The target is a DUF3291 domain-containing protein from Flavobacteriaceae: MHLAQLNIAEAIETMEHPMMSSFMENVDRINELAEKSPGFVWRLSNEEESNTPVFNSTIIAVNLSIWKDRESLFQFVYASNHVEILKRKSEWFKKTPKLHMVLWYIEEGHIPSIKEASERLLYLQEHGESPFAFSFKSSF

Our starting design is a minibinder of 65 residues: MTLKEFKKELEKLIAKMRAAKDEKEKYDVYLDFVKKHQGPTKEQIYLLMRAFNEVFGPEANESVI

The two are predicted to dock like this:
Amino acid sequence: MHLAQLNIAEAIETMEHPMMSSFMENVDRINELAEKSPGFVWRLSNEEESNTPVFNSTIIAVNLSIWKDRESLFQFVYASNHVEILKRKSEWFKKTPKLHMVLWYIEEGHIPSIKEASERLLYLQEHGESPFAFSFKSSF
Amino acid sequence: MTLKEFKKELEKLIAKMRAAKDEKEKYDVYLDFVKKHQGPTKEQIYLLMRAFNEVFGPEANESVI
């Protein structure tokens, strides 16, 4: 089994707005960091991310990725220069009132669609932590 | 480094972050720790995650990339 991760965030402005320029300067570098991280498998491309009709907004950033296991993902999130994005998140993105990230297990070689990922996020929001949809809080 | 030694370093990290003047300085302190402790073990990753969440809260683990 591999681990899939979705998170979403609502930008304060469109990606073309000058206040978003520093985010855009960092996006390729952080995506490259993820791709070079131990246990990385796959991520949604920037082109597919920008065309996200499920969320129906040019100001919604979508991150969808696949990792070998929890430890690989957690090392990227908590123990890499990815934390520099967390440091600056409030400069670019609104505080979300609903849960905005989800984890779930997939068979190796499966690539989840944005629709599948959205269904997992909604399930977590409606039902809470489960083997079907969970967060960093659970031990699944 | 032993797990006991790593836990002591995390206690120091938490204390430094809590003494920091603002959120950006807390992140800078944390990033310096990460730079010094590259290649953490499985157990160290989970301990590091808990230290992060203790200071920033579980919602701060949000990612946009």

The site centres on a helical stretch of the target, from Arg70 to Glu91, where nonpolar side chains such as Phe74, Val83 and Leu86 lie among charged ones. The binder lays its second and third helices across this surface, while its tail reaches toward the target's Asn7, Phe93 and Phe136. All the structures and binding effects here are computed, and none is measured at the bench.

Each trial edits the best design so far, which we call the template. Edited residues are always the binder's, and the partners they touch are the target's.

Trial 1 changes aspartate 28 to tryptophan in the second helix, where the aspartate forms a salt bridge with Lys87. The predicted effect is strongly negative. The binder can no longer be placed reliably, perhaps because a charge pair has given way to a bulky ring.

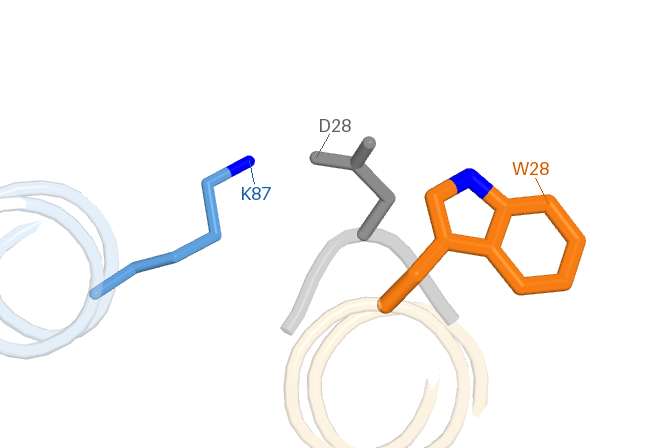
Aspartate 28 to tryptophan beside Lys87, with the old side chain gray, the new one orange and the target blue. The close-ups each come from a single predicted structure, whose polar contacts are dashed; the description keeps to bonds found in a majority of the models.

Trial 2 changes lysine 24 to histidine, tyrosine 46 to tryptophan and leucine 48 to tyrosine. The lysine, in the second helix, pairs with Glu91; in the third, the tyrosine hydrogen-bonds to Arg70 and Glu71, and the leucine touches Ala79. The set is predicted to impair binding. The Glu91 bridge and Arg70 hydrogen bond disappear, and either loss could contribute.

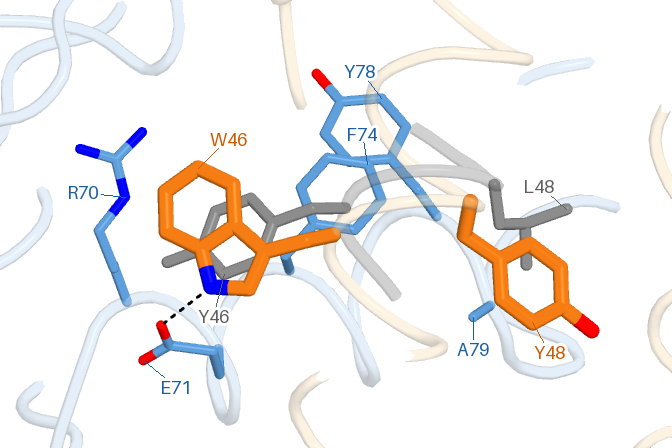
Tyrosine 46 to tryptophan and leucine 48 to tyrosine, with Arg70, Glu71 and Ala79.

Trial 3 takes isoleucine 45 to tryptophan, serine 63 to leucine and isoleucine 65 to valine. The first rests against Phe74 and Gln75; in the tail, the second bonds to Asn7 and His82, and the third meets Phe23 and Ile30. This is predicted to be very harmful. The leucine trades the serine's hydrogen bonds for contact with Lys89 and Phe93. The tryptophan keeps its partners, but nearby helix contacts thin out, suggesting crowding.

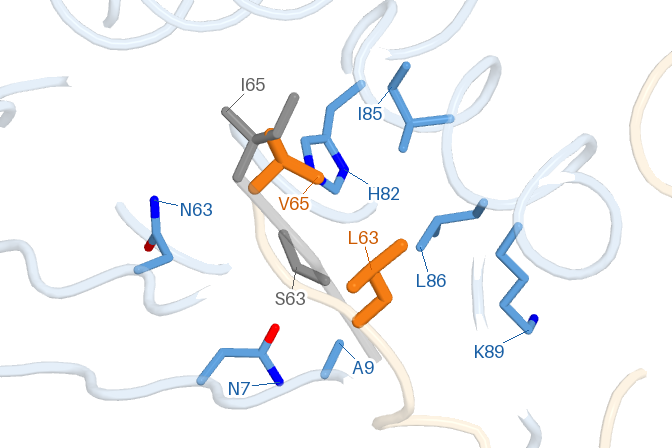
Isoleucine 65 to valine and serine 63 to leucine, near Asn7, His82 and Lys89.

Trial 4 changes lysine 35 to arginine, at a second-helix position with no lasting partner. The edit is predicted to improve binding, and it enters the template. Arginine hydrogen-bonds to Asn81 and forms a salt bridge with Glu84, probably because its longer, forked side chain can reach both.

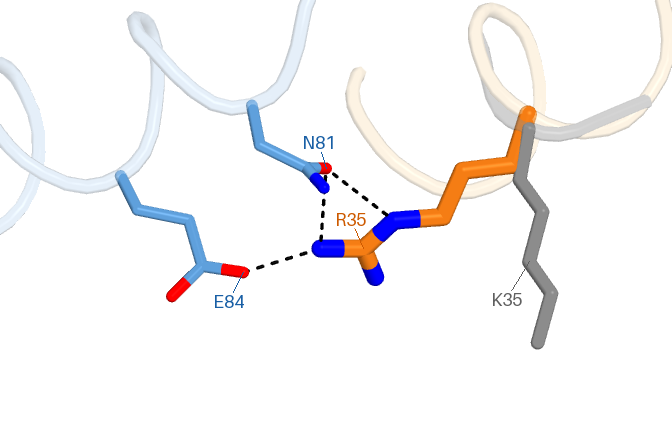
Lysine 35 to arginine, with Asn81 and Glu84.

Trial 5 edits the third helix: isoleucine 45 to leucine, arginine 50 to aspartate and asparagine 53 to aspartate. The isoleucine touches Phe74 and Gln75, the arginine has no regular partner, and the asparagine grazes Tyr78. The predicted effect is positive, and all three carry forward. Leucine also reaches Glu71, the binder's Lys42 pairs with that glutamate, and the backbone of its Pro40 bonds to Gln75. The helix may sit better, though we cannot credit any one edit.

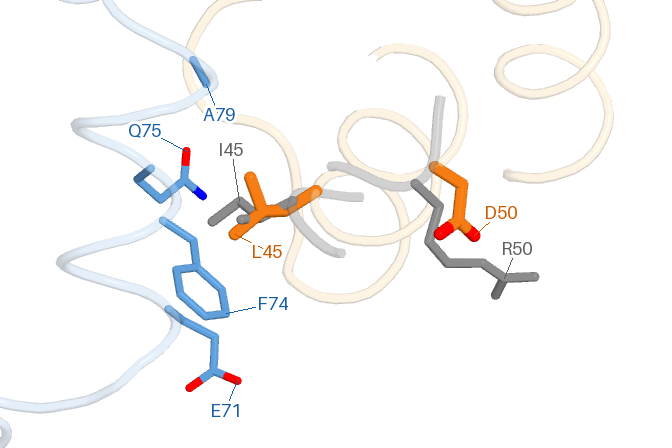
Isoleucine 45 to leucine and arginine 50 to aspartate, with Glu71, Phe74 and Gln75.

Trial 6 turns proline 40 to leucine in the loop between these helices, where proline touches Gln75 and Ala79. This is predicted to be harmless, and the template stays. Only the backbone bond to Gln75 survives, so the ring's contacts seem dispensable.

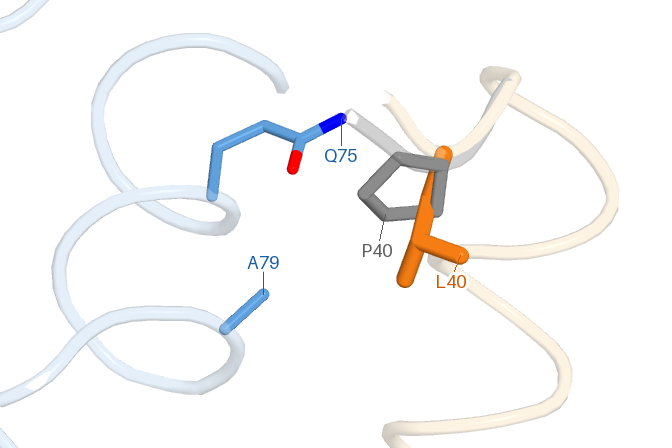
Proline 40 to leucine, beside Gln75 and Ala79.

Trial 7 changes tyrosine 27 to isoleucine, where the second helix leans on Val83, Leu86 and Lys87. Predicted binding is about the same, so we keep the template. Isoleucine meets all three partners, suggesting that nonpolar bulk matters more here than a ring.

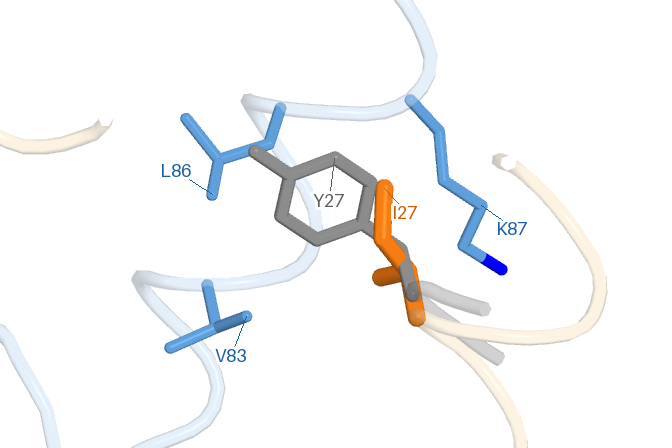
Tyrosine 27 to isoleucine, with Val83, Leu86 and Lys87.

Trial 8 switches lysine 42 to glutamate, reversing the third-helix charge that pairs with Glu71. The predicted effect is neutral, and lysine stays. Two negative charges now sit close together, and the contacts do not explain why that costs so little.

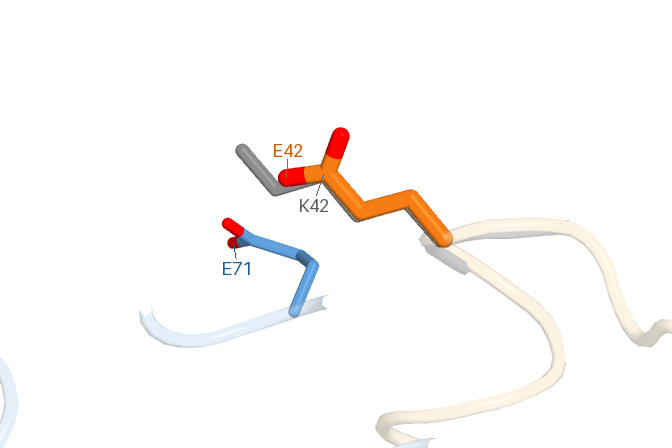
Lysine 42 to glutamate, beside Glu71.

Trial 9 takes tyrosine 27 to phenylalanine, removing the hydroxyl from the ring against Val83, Leu86 and Lys87. The edit is predicted to be harmless but is not adopted. The same contacts persist, so the hydroxyl apparently adds little.

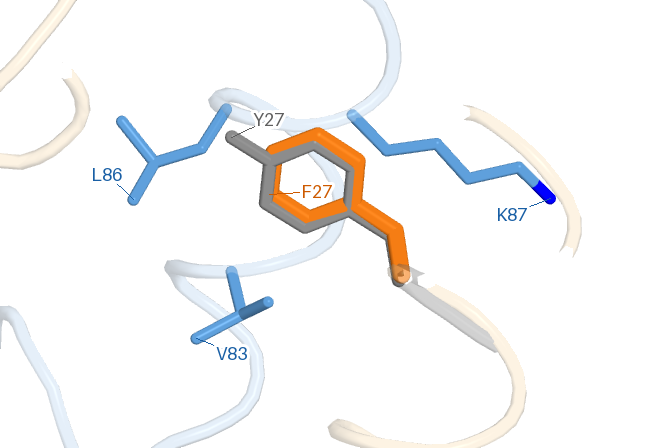
Tyrosine 27 to phenylalanine, with Val83, Leu86 and Lys87.

Trial 10 combines tyrosine 46 to tryptophan, glutamate 59 to aspartate and valine 64 to lysine. The tyrosine hydrogen-bonds to Glu71, the glutamate brushes Lys137, and the valine nestles among Phe23, Ile85, Lys89 and Phe93. Together they are predicted to impair binding. Aspartate pairs with Lys137, but tryptophan loses Glu71 and lysine touches only Ala9. The lost bond, or a charge ill suited to a largely nonpolar patch, may be responsible.

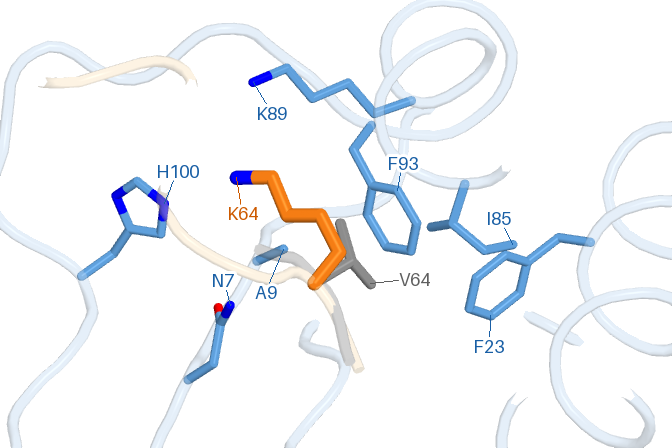
Valine 64 to lysine, with Ala9, Phe23, Ile85 and Phe93.

Trial 11 changes alanine 60 to aspartate, where the tail skims Leu86 and Lys89. Predicted binding hardly moves, and the template stands. A new salt bridge with Lys95 and a backbone bond to Lys89 may be offset by the binder's Asn61 leaving Phe136.

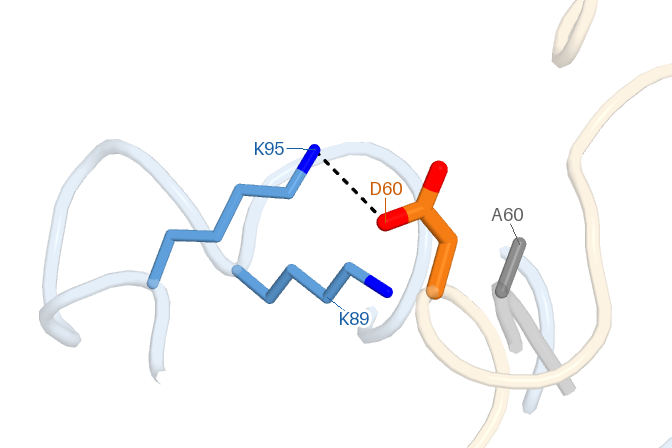
Alanine 60 to aspartate, with Lys89 and Lys95.

Trial 12 takes valine 64 to serine. Besides its nonpolar contacts, the valine makes backbone bonds to Asn7 and Asn63. The predicted effect is neutral, and valine remains. Serine keeps only the Asn63 bond, so the valine's other contacts appear not to be essential.

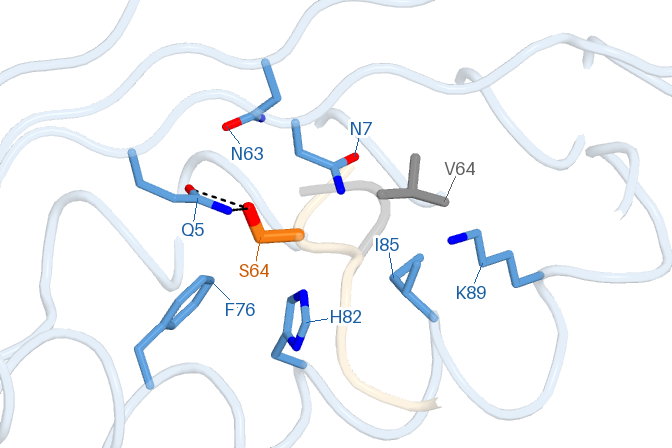
Valine 64 to serine, near Asn7, Asn63 and Ile85.

Trial 13 changes leucine 31 to isoleucine, leucine 48 to proline and isoleucine 65 to leucine. The first touches Val83 and Glu84, the second grazes Tyr78 and Ala79, and the third meets Phe23, Val27 and Ile30. The combination is predicted to impair binding severely. No dependable bound arrangement emerges. Proline may disrupt the third helix, although this trial does not isolate it.

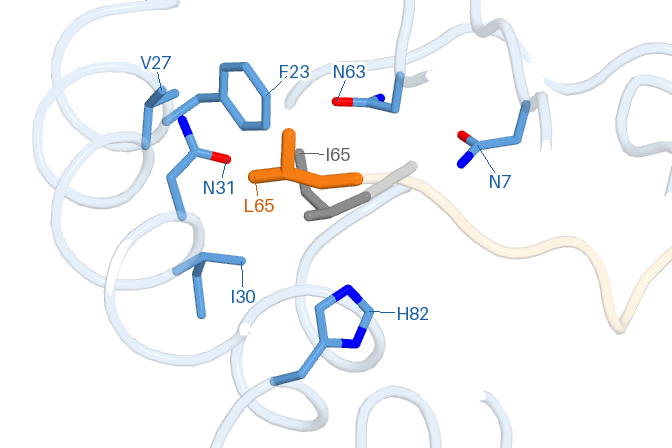
Isoleucine 65 to leucine, with Phe23, Val27 and Ile30.

Trial 14 turns leucine 45 to proline, where leucine lies against Glu71, Phe74 and Gln75. The predicted effect is negative. Both this position and the binder's Pro40 lose Gln75, plausibly because proline reaches less far and strains the helix.

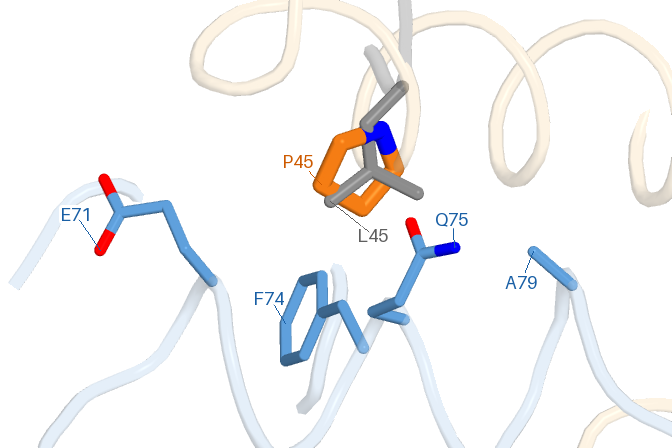
Leucine 45 to proline, with Glu71, Phe74 and Gln75.

Trial 15 brings tyrosine 27 to alanine, valine 34 to leucine and leucine 45 to phenylalanine. The originals cover, respectively, the Val83 patch, Ala79 and the Phe74 patch. This is predicted to be very harmful. The binder's placement becomes uncertain; removing bulk at one spot while adding it at two others may spoil the fit.

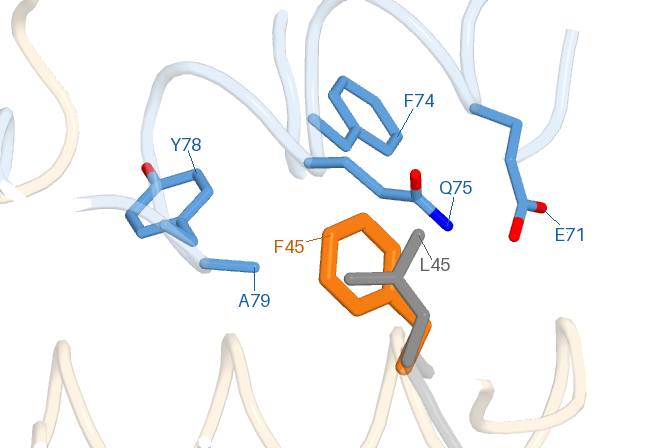
Leucine 45 to phenylalanine, with Glu71, Phe74 and Gln75.

Trial 16 changes asparagine 61 to alanine in the tail, where asparagine hydrogen-bonds to Tyr78 and touches Phe136. The edit is predicted to be helpful and joins the template. Alanine still touches both rings, while the binder's Asp53 now bonds to Tyr78 and its Glu62 to the backbone of Phe136. The smaller side chain may let these neighbours settle in.

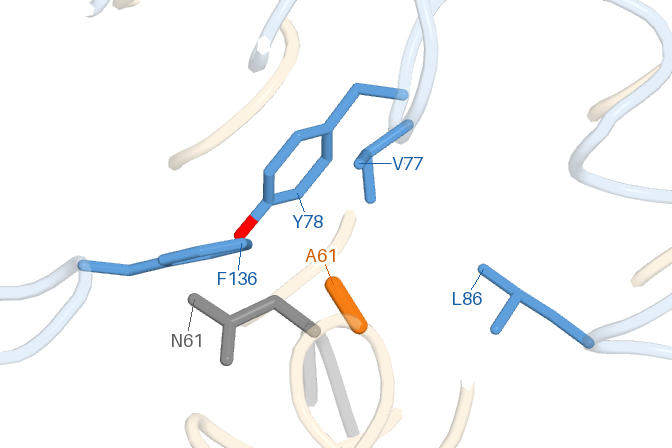
Asparagine 61 to alanine, with Tyr78 and Phe136.

Trial 17 takes proline 40 to phenylalanine, in the loop against Gln75 and Ala79. Binding is predicted to be essentially unchanged, so proline stays. The Ala79 contact remains and, as with leucine, so does the backbone bond to Gln75, which may explain the tolerance.

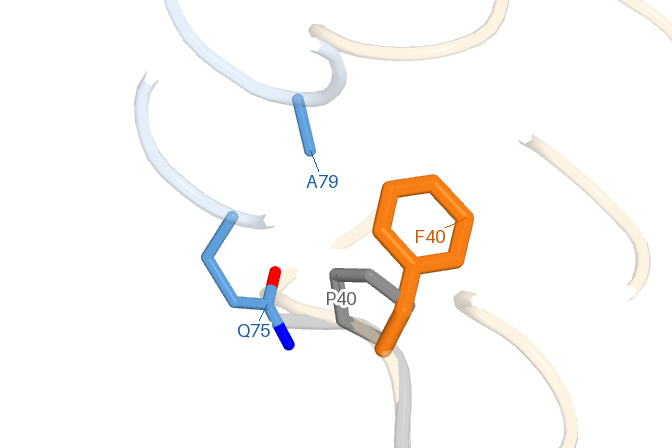
Proline 40 to phenylalanine, beside Gln75 and Ala79.

Trial 18 changes lysine 24 to arginine, tyrosine 27 to leucine and isoleucine 65 to threonine. The lysine meets Lys87 and Glu91, the tyrosine covers the Val83 patch, and the isoleucine now lies against Gln5, Asn7 and Phe136. The predicted effect is negative. Arginine keeps only Glu91, leucine loses Val83, and threonine makes just glancing contacts, so several losses may add up.

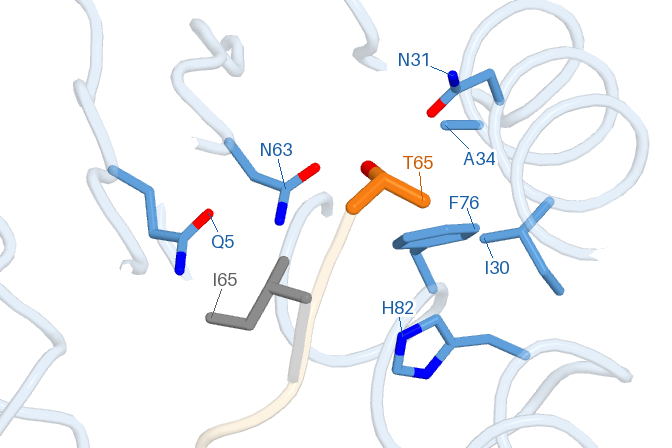
Isoleucine 65 to threonine, near Gln5, Ile30, Asn63 and His82.

The best design comes from trial 16, carries Arg35, Leu45, Asp50, Asp53 and Ala61, and is predicted to bind far better than the start: MTLKEFKKELEKLIAKMRAAKDEKEKYDVYLDFVRKHQGPTKEQLYLLMDAFDEVFGPEAAESVI

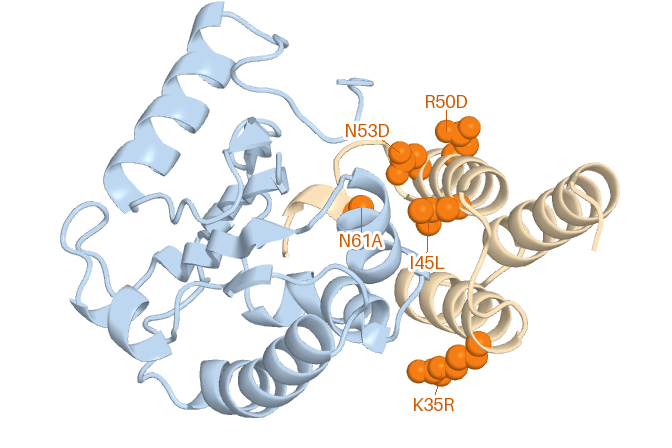
The final complex, with the target pale blue, the binder pale orange and side chains that differ from the start as orange spheres.

So what does this target want? On the binder's second helix, the predictions favor a sizeable hydrophobic side chain at 27, with complementary charges around it: lysine 24 for Glu91, aspartate 28 for Lys87 and arginine 35 for Glu84. On the third, they favor leucine 45 against Phe74, tyrosine 46 bonded to Glu71 and aspartate 53 bonded to Tyr78, though that evidence comes mostly from combined edits. In the tail, they favor a small alanine at 61 and, less certainly, keeping serine 63 and isoleucine 65.

Binder positions 40, 42 and 60 tolerate the edits tried, and 64 accepts serine. The predictions argue against tryptophan at 28 and proline in the third helix and, more tentatively, against large rings at 45, tryptophan at 46 and lysine at 64.